The starting design was a helical minibinder of 79 residues, and it had no settled way of sitting on its target: the model could not place it with any confidence. That target was the phosphohistidine phosphatase SixA from Arhodomonas aquaeolei.

Target sequence: MREVLVLRHAIAEDRDEAARLGVTDERRALTERGIRRMREVAAGLARVADPPARILHSPLRRAVETAELLAVVFPKARLVETRALAPGAGEAAVYEMLAQGEDGVAIVGHEPDLGEWLGSALGGRTGPAIPLKKAGSALVRFPGVPTPGRGGLRWLLPPRLARQLGET

Starting binder sequence: MTEELEELLEDMQERIEQMRTIEELRAMRRELRRIKERVRKRKGEGNDPFLSQIEIVLQILISEIEQQILVFEARERRR

Co-folded model of the target and the binder:
């Protein structure tokens, strides 16, 4: 059995404001509110998810920062940067990364890519996209190597509920 | 996913968020689990991709109810 914890990056700087300040989209950082909320979400995730061995993340700044905050509550997890989770990389690239290793893994990425990947994991070719809110998460379990249509949803966790779980 | 299924999912998610007691959540969970089991049986009788989409929607709703039950249980322990 192989678990994949799916996490969308937390709230980042406004795209138009970042562009006006000369900050490329790849370099947009989490806001102070985004950091604060992500810490609370991570505390909640620690109560309901087994620690992953690896946290795979997009190279975009907001995903890097989200993955780093997740690693605080999963300190044994190894952070692994991959363009497979960058916007537009496509679901096949994600499955190729997931085929490497047999351990539980977290993936940190972007919409609409994560929602499309979730739909693929649960329903295969006809699976509907399942979009996540910023700092929203889901846990998918596969019987073996992650493969389209072979995933089972263990849970989907909106950020508000994750934060509430972390308060306890 | 069809527009009708997306609308149903959103309506049910709002209902779940507005539930005030753990008993309401447990009752809804039981009902959704019964429906999901019937859908699984009908999937086994045929090859209908719409039933797969319905099953995914039911999985999402059951998951959200289970997480909300955990929140209610955690709050009761603080008492």
């Amino acid at each position: 059995m192989r678990e994949v914890l799916v996490l969308r990056h937390a709230i980042a700087e406004d795209r138009d404001e970042a562009a006006r300040l000369g900050v490329t989209d790849e370099r947009r950082a989490l806001t102070e509110r985004g950091i604060r909320r992500m810490r609370e979400v991570a505390a909640g995730l620690a109560r309901v998810a087994d620690p992953p061995a690896r946290i795979l993340h997009s190279p975009l700044r907001r995903a890097v920062e989200t993955a780093e905050l997740l690693a605080v509550v999963f300190p044994k997890a190894r952070l692994v940067e991959t363009r497979a989770l960058a916007p537009g990389a496509g679901e096949a690239a994600v499955y190729e990364m997931l085929a490497q290793g047999e351990d539980g893994v977290a993936i940190v990425g972007h919409e609409p890519d994560l929602g499309e990947w979730l739909g693929s994991a649960l329903g295969g070719r006809t699976g509907p996209a399942i979009p996540l809110k910023k700092a929203g998460s889901a846990l998918v379990r596969f019987p073996g190597v992650p493969t389209p249509g072979r995933g089972g949803l263990r849970w989907l966790l909106p950020p508000r509920l994750a934060r509430q779980l972390g308060e306890t | 996913m069809t527009e009708e299924l997306e609308e149903l999912l959103e309506d049910m998610q709002e209902r779940i968020e507005q539930m005030r007691t753990i008993e309401e959540l447990r009752a809804m969970r039981r009902e959704l689990r019964r429906i999901k089991e019937r859908v699984r049986k009908r999937k086994g009788e045929g090859n209908d991709p719409f039933l797969s989409q319905i099953e995914i929607v039911l999985q999402i709703l059951i998951s959200e109810i289970e997480q909300q039950i955990l929140v209610f249980e955690a709050r009761e322990r603080r008492r």

Every structure and outcome here was computed, and none was confirmed by experiment. Each mutant was made from the working design, meaning the best one up to that point, and was compared with it.

The first mutant carried E17→D, which the model suggested would leave binding about where it was. Position 17 lies in the binder's first helix, and the new aspartate formed a salt bridge with the target's R160. Glutamate carries the same charge on a slightly longer arm, so the chemistry had changed very little. The starting design remained the working design.

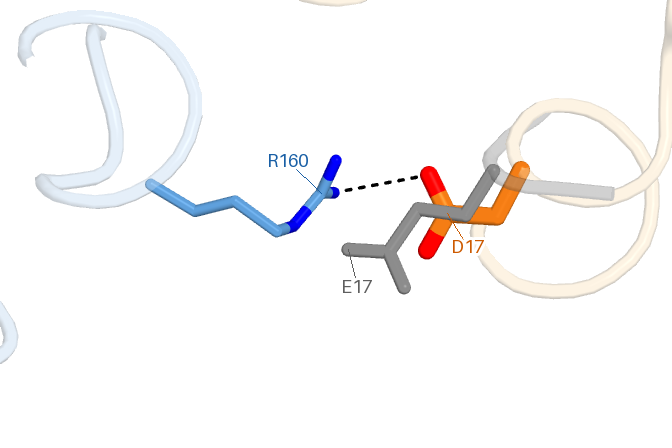
E17→D beside the target's R160, with the old side chain in gray, the new one in orange and target residues in blue. Each close-up shows one of several predicted models, with close polar atoms joined by dashes; the text goes by what most predictions agree on, which may be fewer bonds.

With S63→I, in the binder's third helix, predicted affinity held steady. The isoleucine rested against L153, on a strand of the target. Trading a small hydroxyl for a branched hydrocarbon looks sensible next to a leucine, but the contact brought no clear advantage, and the serine stayed.

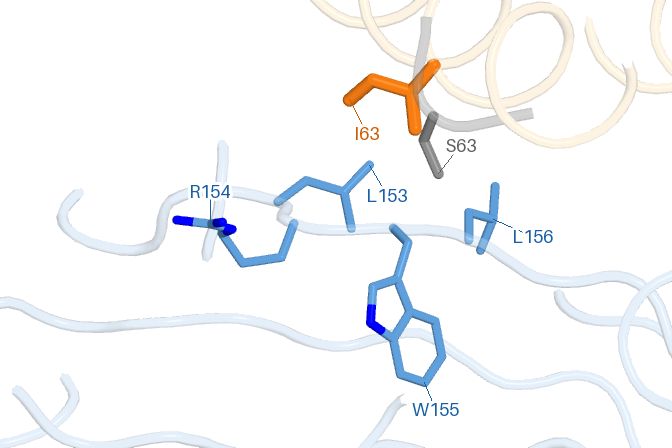
S63→I with the target's L153, R154, W155 and L156.

What A74→V did to modelled binding was next to nothing. The valine, near the far end of the third helix, lay against T168, the last residue of the target chain. Chain ends are often mobile, so a little extra hydrophobic contact there may be worth little. It was not carried forward.

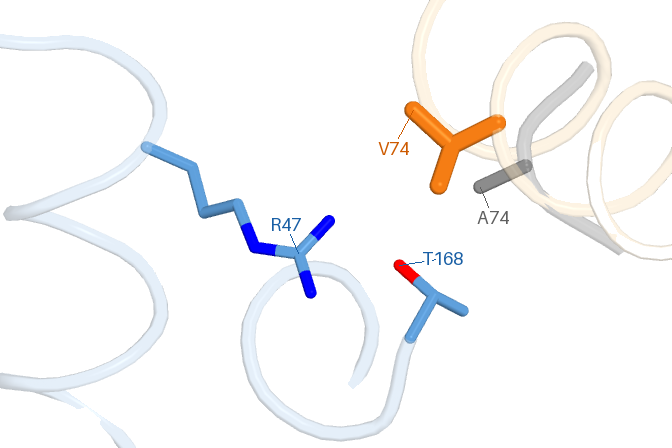
A74→V with the target's R47 and T168.

The I60→M mutant was predicted to be a weaker binder than the working design. This replacement, in the middle of the third helix, kept the side chain hydrophobic while making it longer and more flexible. Neither version had a reliable pose, so there were no contacts to explain the drop. Isoleucine was retained.

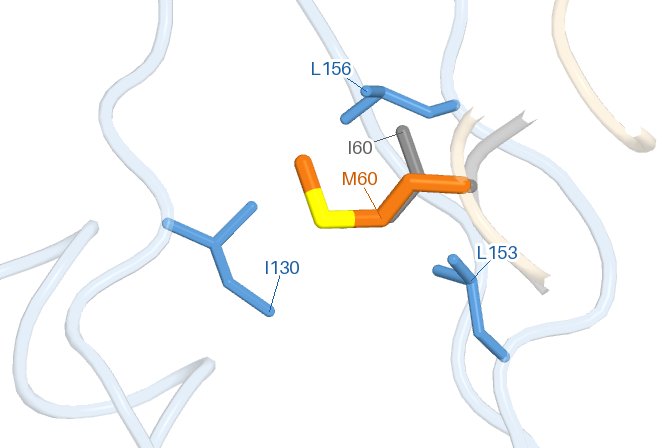
I60→M with the target's I130, L153 and L156.

Next came S63→F together with Q67→Y, a pair the model classed as affinity-reducing. Two polar side chains, one turn apart on the third helix, became large aromatic rings, and the binder still found no convincing placement. The rings may have been too bulky side by side, but neither could be blamed individually. Both were dropped.

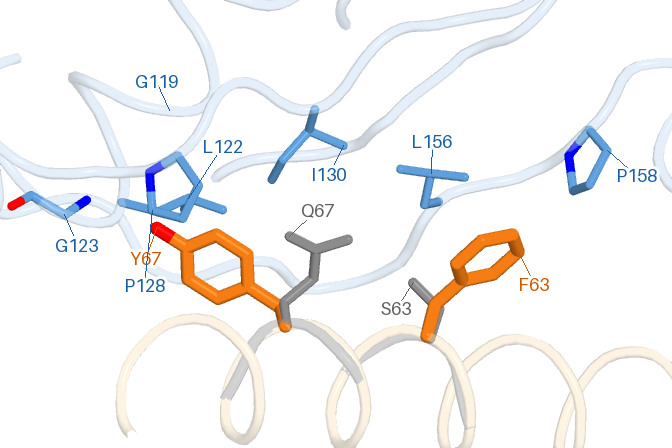
S63→F and Q67→Y, with the old binder laid onto the new pose, shown with target residues including L122, P128, I130, L156 and P158.

Given R75→K, the target was expected to find the binder much the same partner as before. The lysine kept the positive charge near the end of the third helix and only grazed the target's Q164 and T168. So conservative a replacement, with such light contact, probably had little to offer. The arginine stayed.

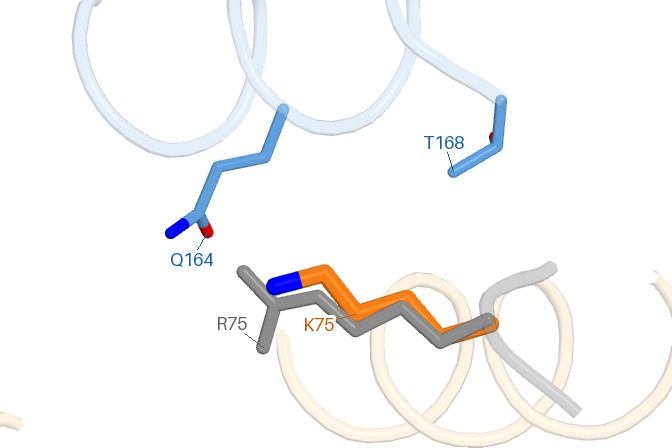
R75→K with the target's Q164 and T168.

By the model's account, S63→T combined with L70→Y likely diminished binding. Both sit on the third helix, where the first added a methyl group and the second exchanged an aliphatic side chain for a polar aromatic one. No dependable pose emerged, leaving both the cause and each replacement's share unknown. The pair was discarded.

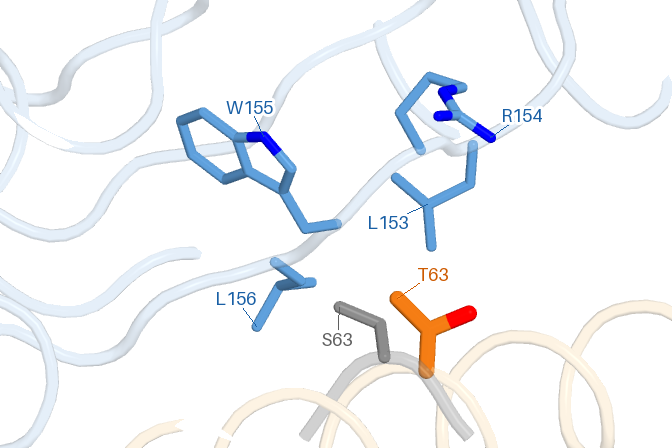
S63→T, one of the two replacements, with the target's L153, R154, W155 and L156.

For I56→L with Q67→K, predicted affinity worsened. The leucine only moved the branch point of a hydrophobic side chain, while the lysine put a positive charge where the third helix had a neutral amide. Once again the model could not settle on a placement, so the structure offered no explanation. Neither was kept.

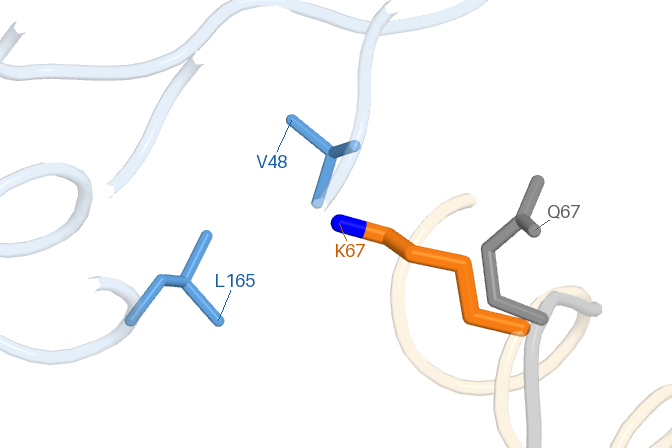
Q67→K, one of the two replacements, with the old binder laid onto the new pose, near the target's V48 and L165.

The effect of I56→M plus A74→S was to weaken computed binding. These changed opposite ends of the third helix, making one side chain more flexible and the other more polar. Serine favors a helix less than alanine does, which might have contributed, but there was no trustworthy pose to consult. The starting design still stood.

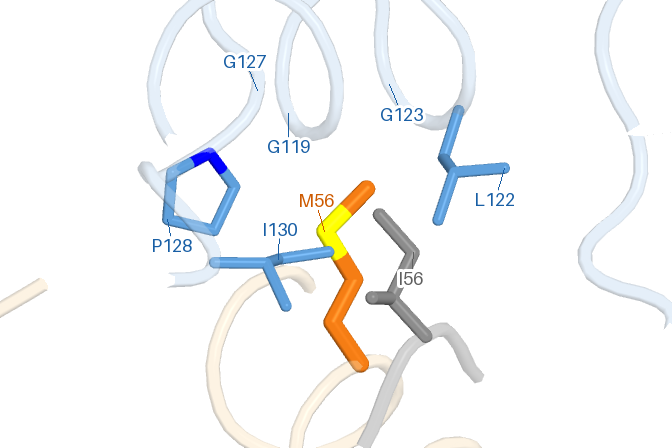
I56→M, one of the two replacements, with target residues including L122, G123, P128 and I130.

The I60→V mutant came out as a stronger predicted binder than the working design. Where the isoleucine version had lacked a firm pose, the valine nestled against the target's I130, in a loop, and L153, in a strand. Valine is just one carbon smaller than isoleucine. Since the longer methionine had done worse, the likely reading is that this hydrophobic spot has limited room, and a compact side chain lets the helix lie closer. This mutant became the working design.

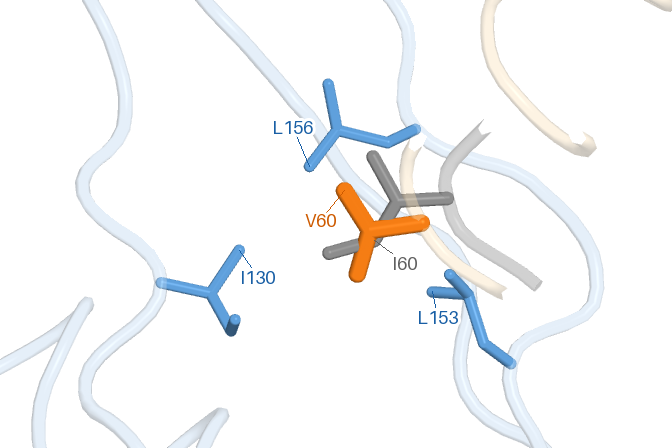
I60→V with the target's I130, L153 and L156.

S63→I was then tried on the new background, and the prediction classed it as affinity-neutral. The serine had been hydrogen bonded to the backbone of the target's L156. Isoleucine cannot make that bond with its side chain, and leaned on L153 and W155 instead. Elsewhere, the binder's V57 picked up the target's P128, and the binder's E17 shifted from R160 to P158. The polar contact and the hydrophobic ones seem to have been an even trade, so S63 remained.

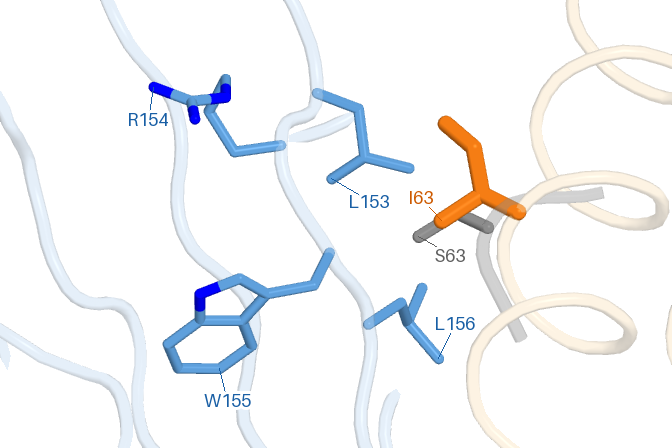
S63→I in the V60 background, with the target's L153, R154, W155 and L156.

With Q68→A built in, the target was predicted to find the binder a tighter partner. Glutamine at this third-helix position had touched L161, on a target helix, and alanine still did. Removing the amide may have spared a polar group from sitting against a leucine, and alanine is also a good helix former.

The contacts shifted farther away too. The binder's R78 gained a hydrogen bond to the backbone of the target's T168, while S63 lost its bond to L156, which suggests that the helix had settled a little differently. A68 joined V60 in the working design.

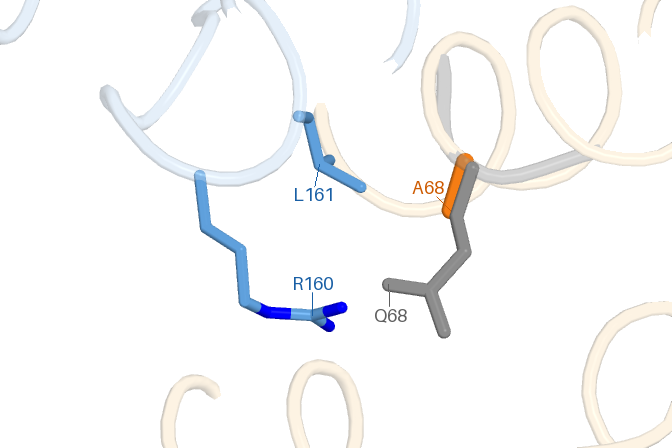
Q68→A with the target's R160 and L161.

According to the model, I16→A likely diminished binding by a wide margin. Neither residue at this first-helix position made any consistent contact with the target, and S63 even recovered its hydrogen bond to the L156 backbone, so the interface contacts did not account for the loss. One plausible inference is that I16 helps hold the binder's own helices together, and that cutting it back disturbed the scaffold behind the binding face. The isoleucine was kept.

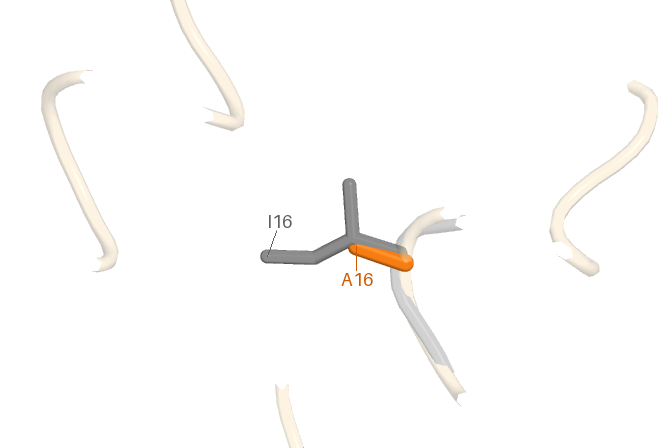
I16→A, with no target residue close enough to be drawn.

For Q67→M together with A68→Y, predicted affinity improved greatly. Q67 had lain against the target's W155 and L157, and methionine kept both while also reaching V48. A68 had touched only L161, whereas tyrosine covered P158 as well. Nearby, the binder's V71 gained contact with L161, and S63 lost contact with W155.

The chemistry suited both spots. Methionine is a flexible, nonpolar side chain that can mold itself to a patch of valine, tryptophan and leucine, and aromatic rings often stack well on proline. Because the replacements arrived together, this mutant could not say how the gain was divided. Both went into the working design.

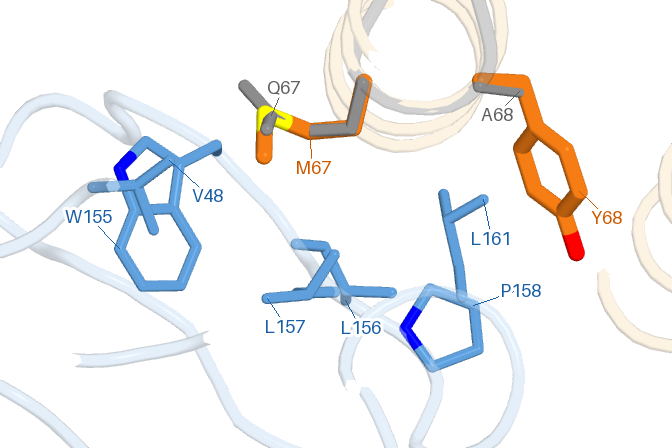
Q67→M and A68→Y with the target's V48, W155, L156, L157, P158 and L161.

What E64→D and L70→T did to modelled binding was to weaken it sharply. E64 had rested on the target's L156 and P158, and the shorter aspartate hardly reached them. L70 had only brushed the target's L165, and threonine made no lasting contact at all. The binder's M67 gained L161, but S63 came away from L153.

Aspartate keeps glutamate's charge, so any cost at position 64 probably lay in the lost length of its carbon stem. Both new residues are also poorer helix formers than the ones they displaced. Either replacement or both could have been responsible, and neither was kept.

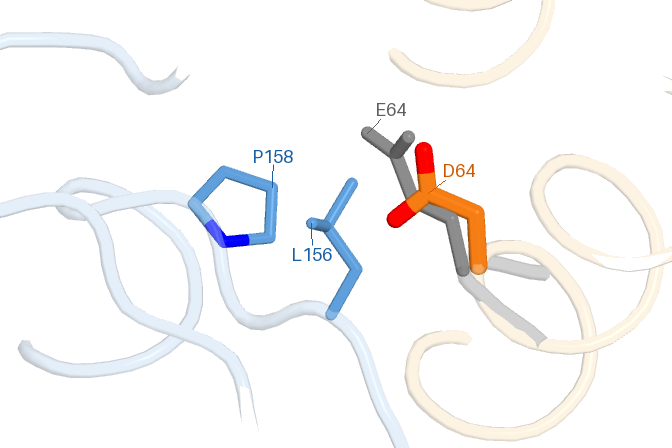
E64→D, one of the two replacements, with the target's L156 and P158.

The Y68→I mutant was a weaker predicted binder than the working design. Isoleucine held on to the target's L161 but gave up P158, and farther along the helix the binder's V57 lost its contact with P128. This single replacement indicated that being hydrophobic was not the whole story at position 68. Glutamine, alanine and isoleucine all touched L161, but only the tyrosine ring also spanned to the proline, which is probably why it suited the site. Y68 stayed.

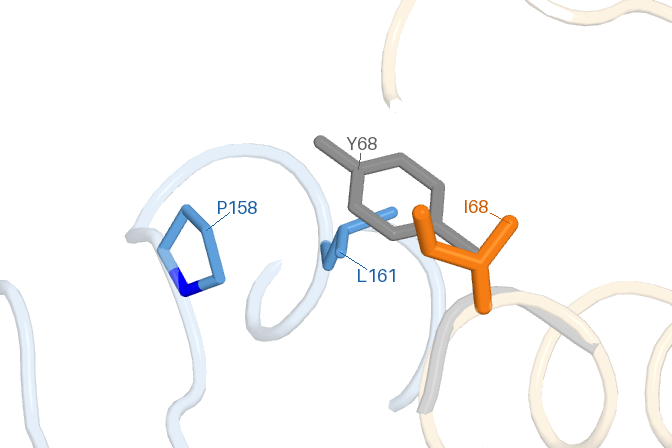
Y68→I with the target's P158 and L161.

S52→F paired with V57→I was classed as neutral for predicted affinity. Near the start of the third helix, S52 had made no regular contact with the target, and phenylalanine reached G123. Isoleucine at 57 sat on the target's P128 just as valine had. The extra bulk at this edge of the interface apparently added little, and the working design went unchanged.

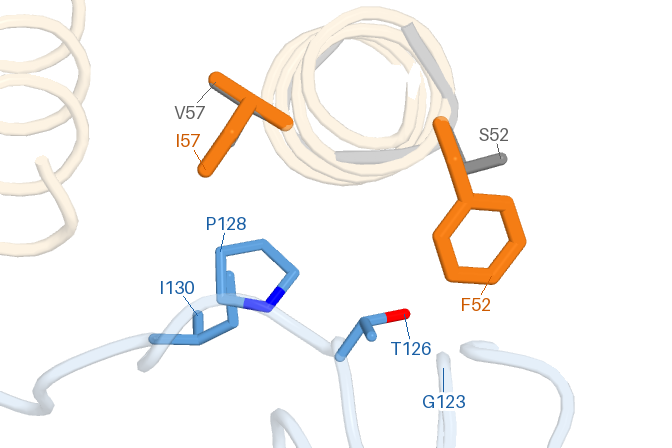
S52→F and V57→I with the target's G123, T126, P128 and I130.

The best design overall therefore carried I60→V, Q67→M and Q68→Y, the last reached by way of alanine. It was predicted to bind far better than the starting design, and the model was now confident of its interface.

Final binder sequence: MTEELEELLEDMQERIEQMRTIEELRAMRRELRRIKERVRKRKGEGNDPFLSQIEIVLQVLISEIEMYILVFEARERRR

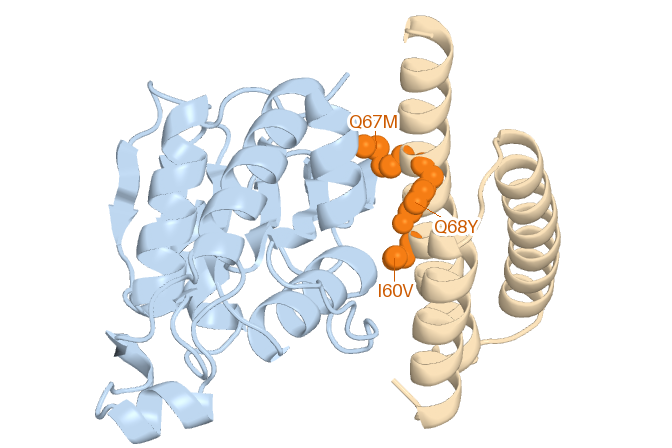
The whole final complex, with the target in pale blue, the binder in pale orange and the side chains that differ from the start as orange spheres.

What the predictions favor against this target is one long helix laid across a mostly hydrophobic surface. At its near end, the binder's I56 and V57 met the target's P128, with I56 also on L122. In the middle, position 60 did best with a compact hydrophobic side chain against I130 and L153, and E64 had the length to lie on L156 and P158. Farther on, the favored pairing was a flexible nonpolar methionine at 67, against V48, W155 and L157, and an aromatic ring at 68, across P158 and L161. The binder's V71 continued that stripe onto L161, Q164 and L165.

Polar contacts framed this core in the final model. The binder's Q53 and R78 hydrogen bonded to the target backbone at T126 and T168, while its E17 and R75 formed salt bridges with K133 and E167. Position 63 accepted serine or isoleucine about equally, and added bulk at 52, 57 and 74 brought no clear predicted benefit.

The predictions argue against a longer side chain at 60, against giving up the ring at 68, and against trimming I16, even though it made no steady contact with the target. More tentatively, since these came only in pairs, they discourage tyrosine or lysine at 67, phenylalanine or threonine at 63, and shortening E64 or replacing I56 or L70.